# Substitutions in a minibinder against a LuxR-family regulator

The target was a two-component transcriptional regulator of the LuxR family from Bacillales.

Target sequence: MELIKILLVEDDPDWIKAMTSYLNKEDDLLVVGAAVHPDEAVNMAAKLDFDVVLMDIQLTDRGLDGIYTAVEMLELRPVKIIMLTSMSDEHVMTEAFTAGAVNYIEKTRFREVPQAVRSAYRHPAAMDALLKEFSRLKREEQLKELTAAEREVFELIEEGYTQSQIEKKLVKAESTLKNQVNKMLKKLGVKSSKEAVEKVRRRGISRDKQAE

Starting binder: GLREEIEEILDEIAEERDVEVEEFRYDEDPVTIYVKLRRKSTDEKRTYAAEYKGGKPSDVNLDLLRRKLETIADAI

This is the structural model for those sequences.
Amino acid sequence: MELIKILLVEDDPDWIKAMTSYLNKEDDLLVVGAAVHPDEAVNMAAKLDFDVVLMDIQLTDRGLDGIYTAVEMLELRPVKIIMLTSMSDEHVMTEAFTAGAVNYIEKTRFREVPQAVRSAYRHPAAMDALLKEFSRLKREEQLKELTAAEREVFELIEEGYTQSQIEKKLVKAESTLKNQVNKMLKKLGVKSSKEAVEKVRRRGISRDKQAE
Amino acid sequence: GLREEIEEILDEIAEERDVEVEEFRYDEDPVTIYVKLRRKSTDEKRTYAAEYKGGKPSDVNLDLLRRKLETIADAI
Repeated sequence: MELIKILLVEDDPDWIKAMTSYLNKEDDLLVVGAAVHPDEAVNMAAKLDFDVVLMDIQLTDRGLDGIYTAVEMLELRPVKIIMLTSMSDEHVMTEAFTAGAVNYIEKTRFREVPQAVRSAYRHPAAMDALLKEFSRLKREEQLKELTAAEREVFELIEEGYTQSQIEKKLVKAESTLKNQVNKMLKKLGVKSSKEAVEKVRRRGISRDKQAE
Repeated sequence: GLREEIEEILDEIAEERDVEVEEFRYDEDPVTIYVKLRRKSTDEKRTYAAEYKGGKPSDVNLDLLRRKLETIADAI
């Protein structure tokens, strides 16, 4: 039976003690270290042999120090990072996955942690979720310069609607829609609606090496 | 008892590795185990802690505990 080695990163010593004792009762789990500060966590990541990190996002009274710590840690070595935190903000969760976290668990759901650790260690199901969220963020970056109206038109084009169908669906004159499409294409730096869809999708999936 | 068995495991670990048992605490009701190991050459420290609520000393798997303590000692 192989031991899954866990690093805890959390500033609350009582929580560290409780979670350490909770996880160490599992036959296949072992907490091999705990860090209360970002610098300590990064130093441990450079020296300690471990498989999974349980990372609190709020390592100080303010900010998202856990997310930045995760980025720094992943620059040193490949590890599986699970955010374990009191925060439930969707934006914060999105940033955690952008930073490279493979899962995000609220502290009230601590009973899920043993299985989440095993899943992160054994199966890359969280990698599929991470890639999906990464694709979503890349798409949002590509579309950030579009107005709401232009984005609505883009999304219908992406779904396969023809311009005449979009005119009917959005109750827009042909000339108004043509102008919006042209503005959309200019903002995206492409020449056609087909190119627009391909550009946005390519940043969310593997790129082919093409003539640039 | 369990305390003495754990002390024997820790003695063997310290004898076989470049580590020192800096602190060992054992209590019952509930069964709790706390160990701090120090690598002599670097002064790096690591702890092991477990609490067995509702458990008796006989419920502790000594072979597994040894593996975990050895893993901590090797990880320093």

All structures and binding effects were computed rather than measured, and may be mistaken.

## p.Ala49Leu

In the binder's third strand, the backbone of Ala49 hydrogen-bonded to target Asn24. Relative to the starting design, p.Ala49Leu kept predicted affinity near baseline and was not retained. The binder shifted, and Leu49 only grazed target Thr20. Packing gained by the binder's second helix may have offset losses at its Arg46 and Tyr48.

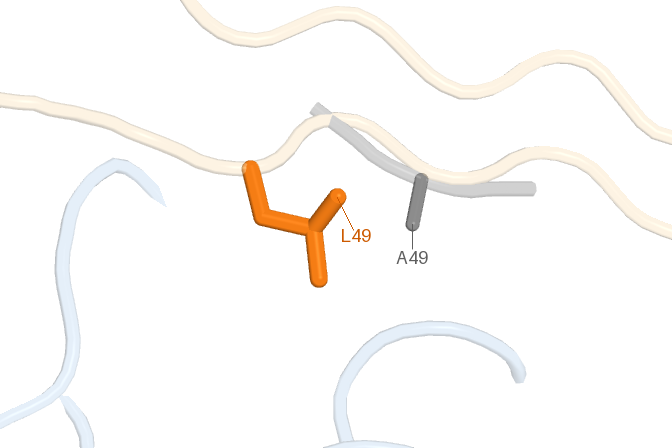
The p.Ala49Leu site, old binder superposed on the new pose, with the old side chain gray, the new orange, and no target residues (elsewhere blue) close enough to draw. Here and below, any dashes link polar atoms that lie close in one sampled model; a bond that most other predictions lack is treated as absent in the text.

## p.Arg67Phe

Binder Arg67, in the second helix, hydrogen-bonded to the backbone of target Met1. Phenylalanine here produced much weaker predicted binding. The mutant could not be placed reliably on the target, possibly because the bulky ring fitted poorly and could not donate that bond.

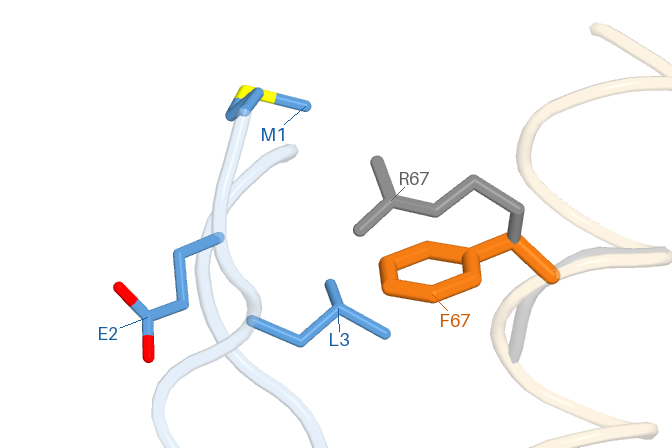
The p.Arg67Phe mutant superposed on the earlier pose, with target Met1, Glu2 and Leu3.

## p.Ile72Phe

Ile72, in the same binder helix, rested against target Leu30 and Val32. Against the starting design, the p.Ile72Phe mutant won on predicted affinity and became the best design so far. Phe72 kept both partners, and binder Thr71 and Ala75 gained contacts with target Leu3 and Val32, respectively. The larger ring probably covered this hydrophobic patch more fully.

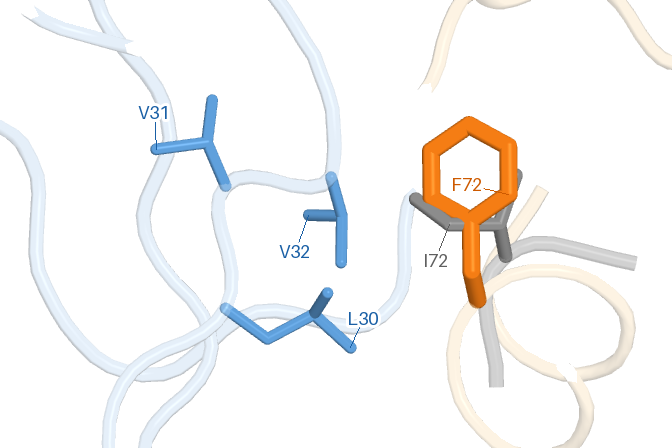
The p.Ile72Phe substitution beside target Leu30, Val31 and Val32.

## p.Glu44Tyr

Glu44, in a binder loop, formed a salt bridge with target Lys47. When p.Glu44Tyr was applied, predicted binding went down. Tyr44 lay against Lys47 and hydrogen-bonded to it, apparently an inadequate replacement for paired charges.

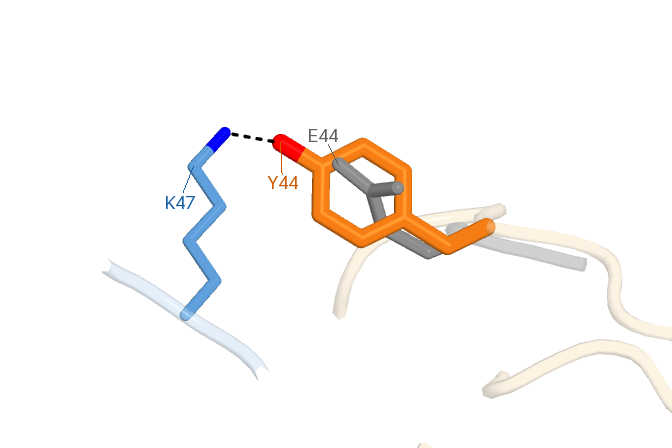
The p.Glu44Tyr substitution beside target Lys47.

## p.Phe72Arg

Binder Phe72 covered target Leu30 and Val32. With p.Phe72Arg, modelled binding fell sharply. No dependable bound arrangement emerged, plausibly because burying a charge against hydrophobic side chains is costly.

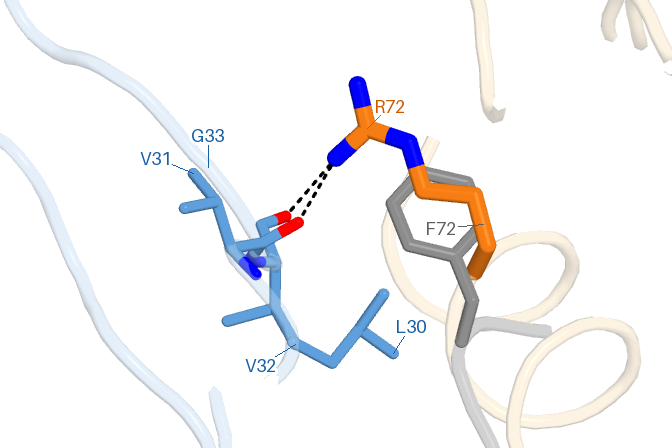
The p.Phe72Arg substitution with target Leu30 through Gly33.

## p.Phe72Leu

The same binder ring over target Leu30 and Val32 was next replaced by leucine. Relative to the best design so far, this lowered predicted affinity. Leu72 touched Val32 but lost Leu30, suggesting that size and shape mattered as well as hydrophobicity.

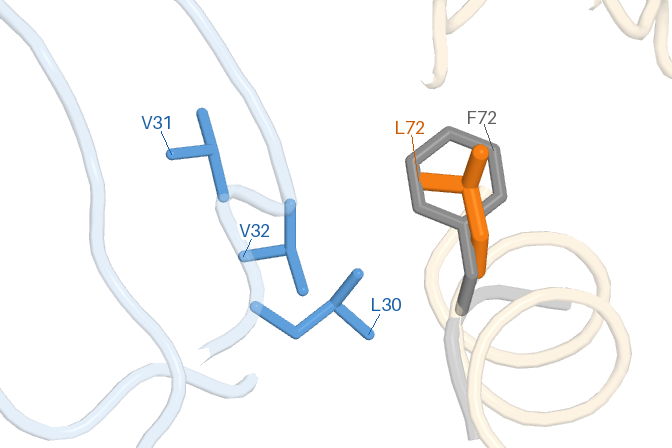
The p.Phe72Leu substitution near target Leu30, Val31 and Val32.

## p.Glu44Leu

Leucine replaced binder Glu44, the salt-bridge partner of target Lys47. The substitution produced weaker predicted binding. Leu44 scarcely reached the lysine, and new contacts elsewhere did not compensate. As with tyrosine, the missing negative charge was the likely cause.

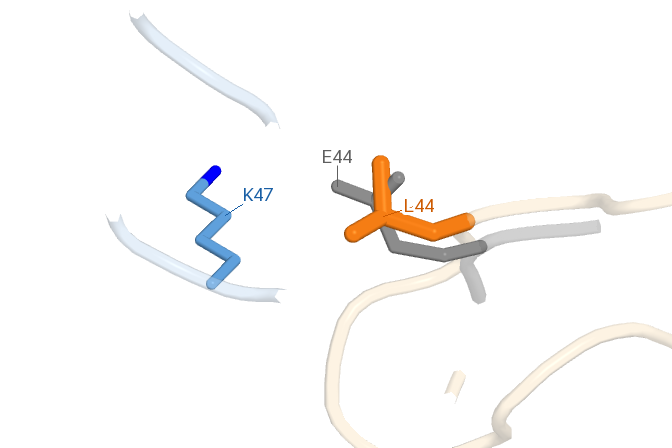
The p.Glu44Leu substitution near target Lys47.

## p.Thr71Lys

Thr71, in the binder's second helix, nestled among target Leu3, Lys5 and Leu30. Against the best design so far, the p.Thr71Lys mutant lost on computed affinity. Lys71 kept only Leu3, perhaps being too long for the site and repelled by Lys5.

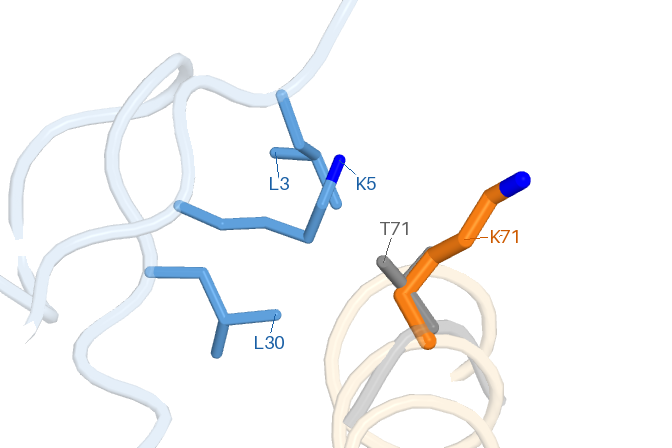
The p.Thr71Lys substitution with target Leu3, Lys5 and Leu30.

## p.Thr71Phe

Phenylalanine was tried where binder Thr71 met target Leu3, Lys5 and Leu30. Once it was introduced, predicted binding dropped steeply. The complex could not be modelled with confidence, and the site may have lacked room for a ring.

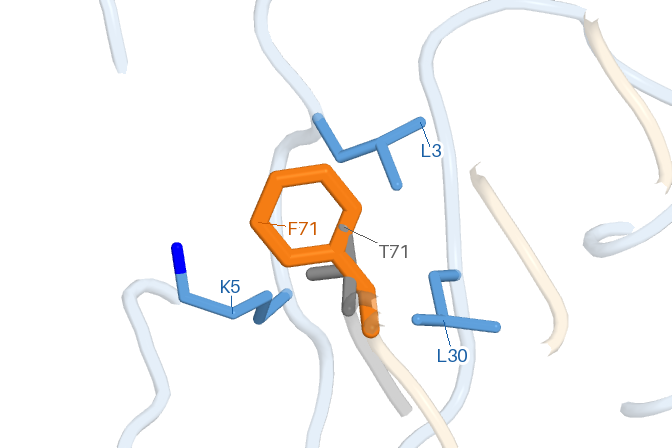
The p.Thr71Phe substitution with target Leu3, Lys5 and Leu30.

## p.Tyr48Gln

Tyr48, in the binder's third strand, lay against target Leu30. With p.Tyr48Gln, predicted binding stayed about level, and tyrosine was kept. Gln48 contacted target Gly33 and Met44 and hydrogen-bonded to the Ala34 backbone. These gains seemed to be offset elsewhere, as binder Ala49 lost its bond to target Asn24 and binder Phe72 left target Leu30.

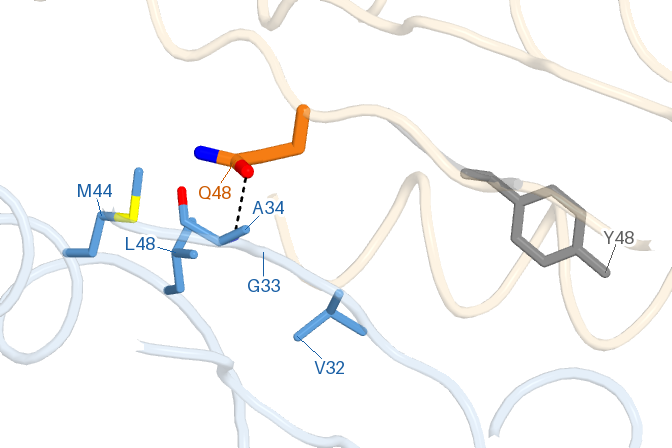
The p.Tyr48Gln site, old binder superposed on the new pose, with target Gly33, Ala34 and Met44.

## p.Glu51Ala

Glu51, further along that binder strand, only brushed target Ser21 and Lys25. Relative to the best design so far, p.Glu51Ala greatly lowered predicted affinity. Ala51 brushed the same residues, while a backbone hydrogen bond between binder Ala75 and target Asp49 disappeared. The local contacts did not explain so large an effect, although lost attraction to Lys25 may have contributed.

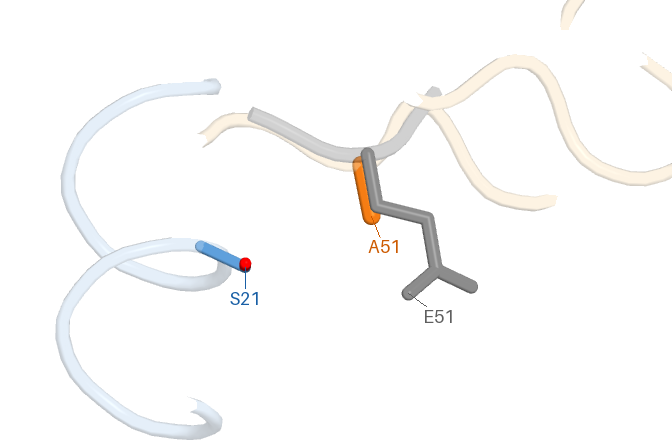
The p.Glu51Ala substitution near target Ser21.

## p.Arg67Asp

Aspartate replaced binder Arg67, which had bonded to the target backbone at Met1. The result was weaker modelled binding. Asp67 made only marginal contact with target Met1 and Leu3, presumably because it was short and could not donate the hydrogen bond.

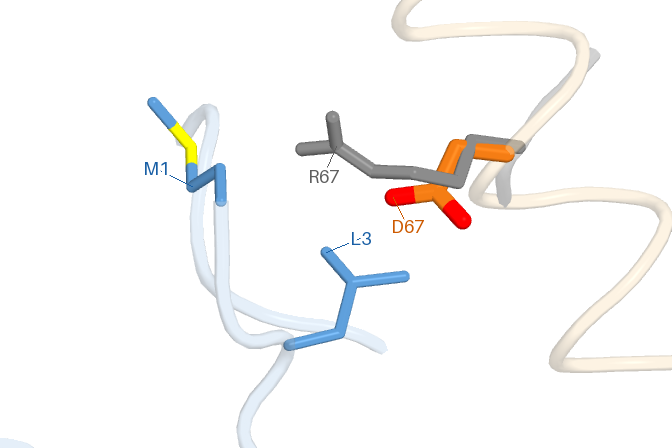
The p.Arg67Asp substitution near target Met1 and Leu3.

## p.Thr71Tyr

Binder Thr71, bordered by target Leu3, Lys5 and Leu30, was changed to tyrosine. This mutant lost heavily to the best design so far on predicted affinity. As with phenylalanine, its placement was uncertain, again suggesting crowding.

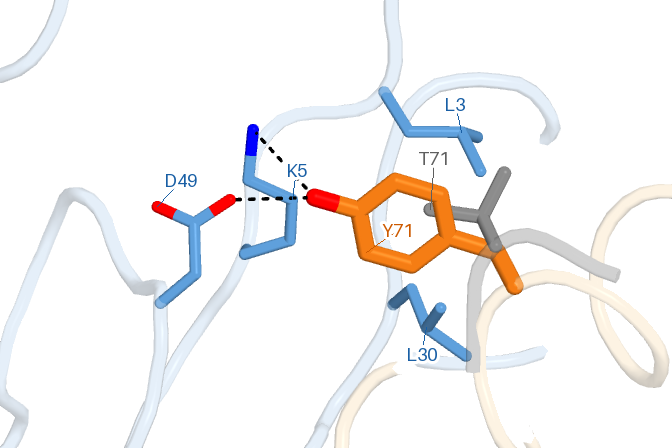
The p.Thr71Tyr substitution with target Leu3, Lys5, Leu30 and Asp49.

## p.Ala50Phe

Ala50, in the binder's third strand, hardly reached target Ser21 and Asn24. When p.Ala50Phe was applied, predicted binding went up, and it joined p.Ile72Phe in the best design so far. Phe50 settled against target Leu30, while binder Tyr48 moved from there to target Met44 and Leu48. Binder Arg46 also gained a salt bridge with target Glu40. Together, these changes probably outweighed the lost bond from binder Ala49 to target Asn24.

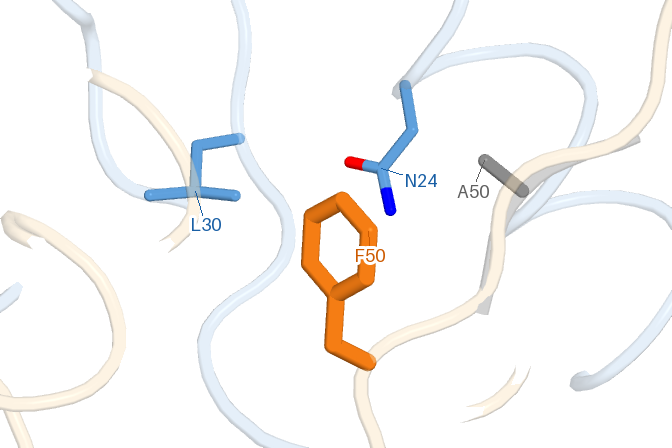
The p.Ala50Phe site, old binder superposed on the new pose, with target Asn24 and Leu30.

## p.Tyr52Ile

Binder Tyr52, in the same strand, skimmed target Asn24 and Lys25. With p.Tyr52Ile, computed binding declined. Ile52 pressed against Asn24, and the backbone of binder Lys53 bonded to target Lys25, so the contacts left the decline unexplained.

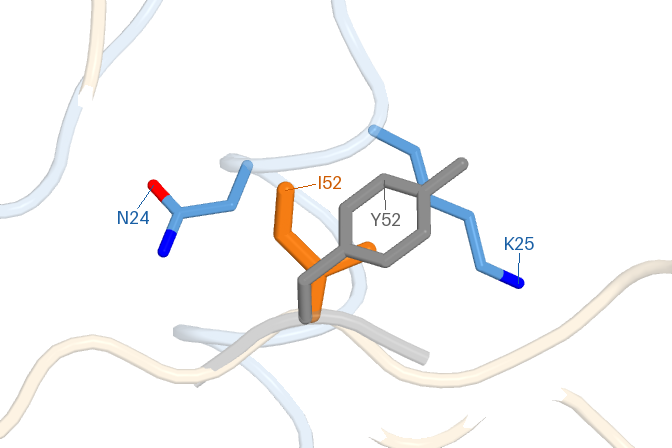
The p.Tyr52Ile substitution beside target Asn24 and Lys25.

## p.Phe50Val

Binder Phe50 leaned on target Leu30. Relative to the best design so far, p.Phe50Val kept predicted affinity near baseline and was not adopted. Val50 met target Asn24 and Lys25, binder Tyr48 returned to target Leu30, and binder Ala49 regained its bond, while the salt bridge to target Glu40 was lost. The two arrangements appeared to be comparably favorable.

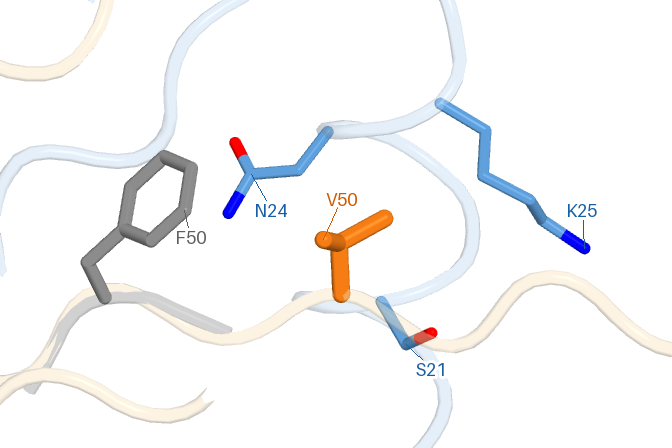
The p.Phe50Val site, old binder superposed on the new pose, with target Ser21, Asn24 and Lys25.

## The design with p.Ala50Phe and p.Ile72Phe

The best design overall carried these two substitutions and was predicted to bind far better than the starting binder, through a confidently modelled interface.

Final binder: GLREEIEEILDEIAEERDVEVEEFRYDEDPVTIYVKLRRKSTDEKRTYAFEYKGGKPSDVNLDLLRRKLETFADAI

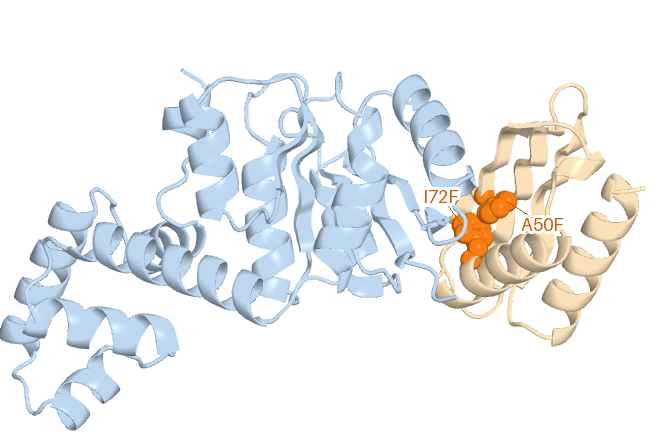
The final complex, with the target pale blue, the binder pale orange, and the p.Ala50Phe and p.Ile72Phe side chains as orange spheres.

The predictions favored hydrophobic cover for target Leu30 and Val32, supplied in the final design by binder Phe50 and Phe72, respectively. Valine served about as well at position 50, whereas position 72 preferred the ring to isoleucine or leucine. Nearby, binder position 71 favored compact threonine, and position 48 accepted tyrosine or glutamine.

Around this patch, the predictions favored glutamate at binder position 44, facing target Lys47, and arginine at 67, reaching the target backbone. They also strongly favored keeping binder Glu51, which finally contacted target Lys17, Thr20 and Asn24. Binder Lys68 bonded to the target backbone at Asn24, Glu26 and Leu29, but was never varied. The binder changes to avoid most were rings at 67 or 71, arginine at 72 and alanine at 51, followed by neutral residues at 44, isoleucine at 52, aspartate at 67 and lysine at 71.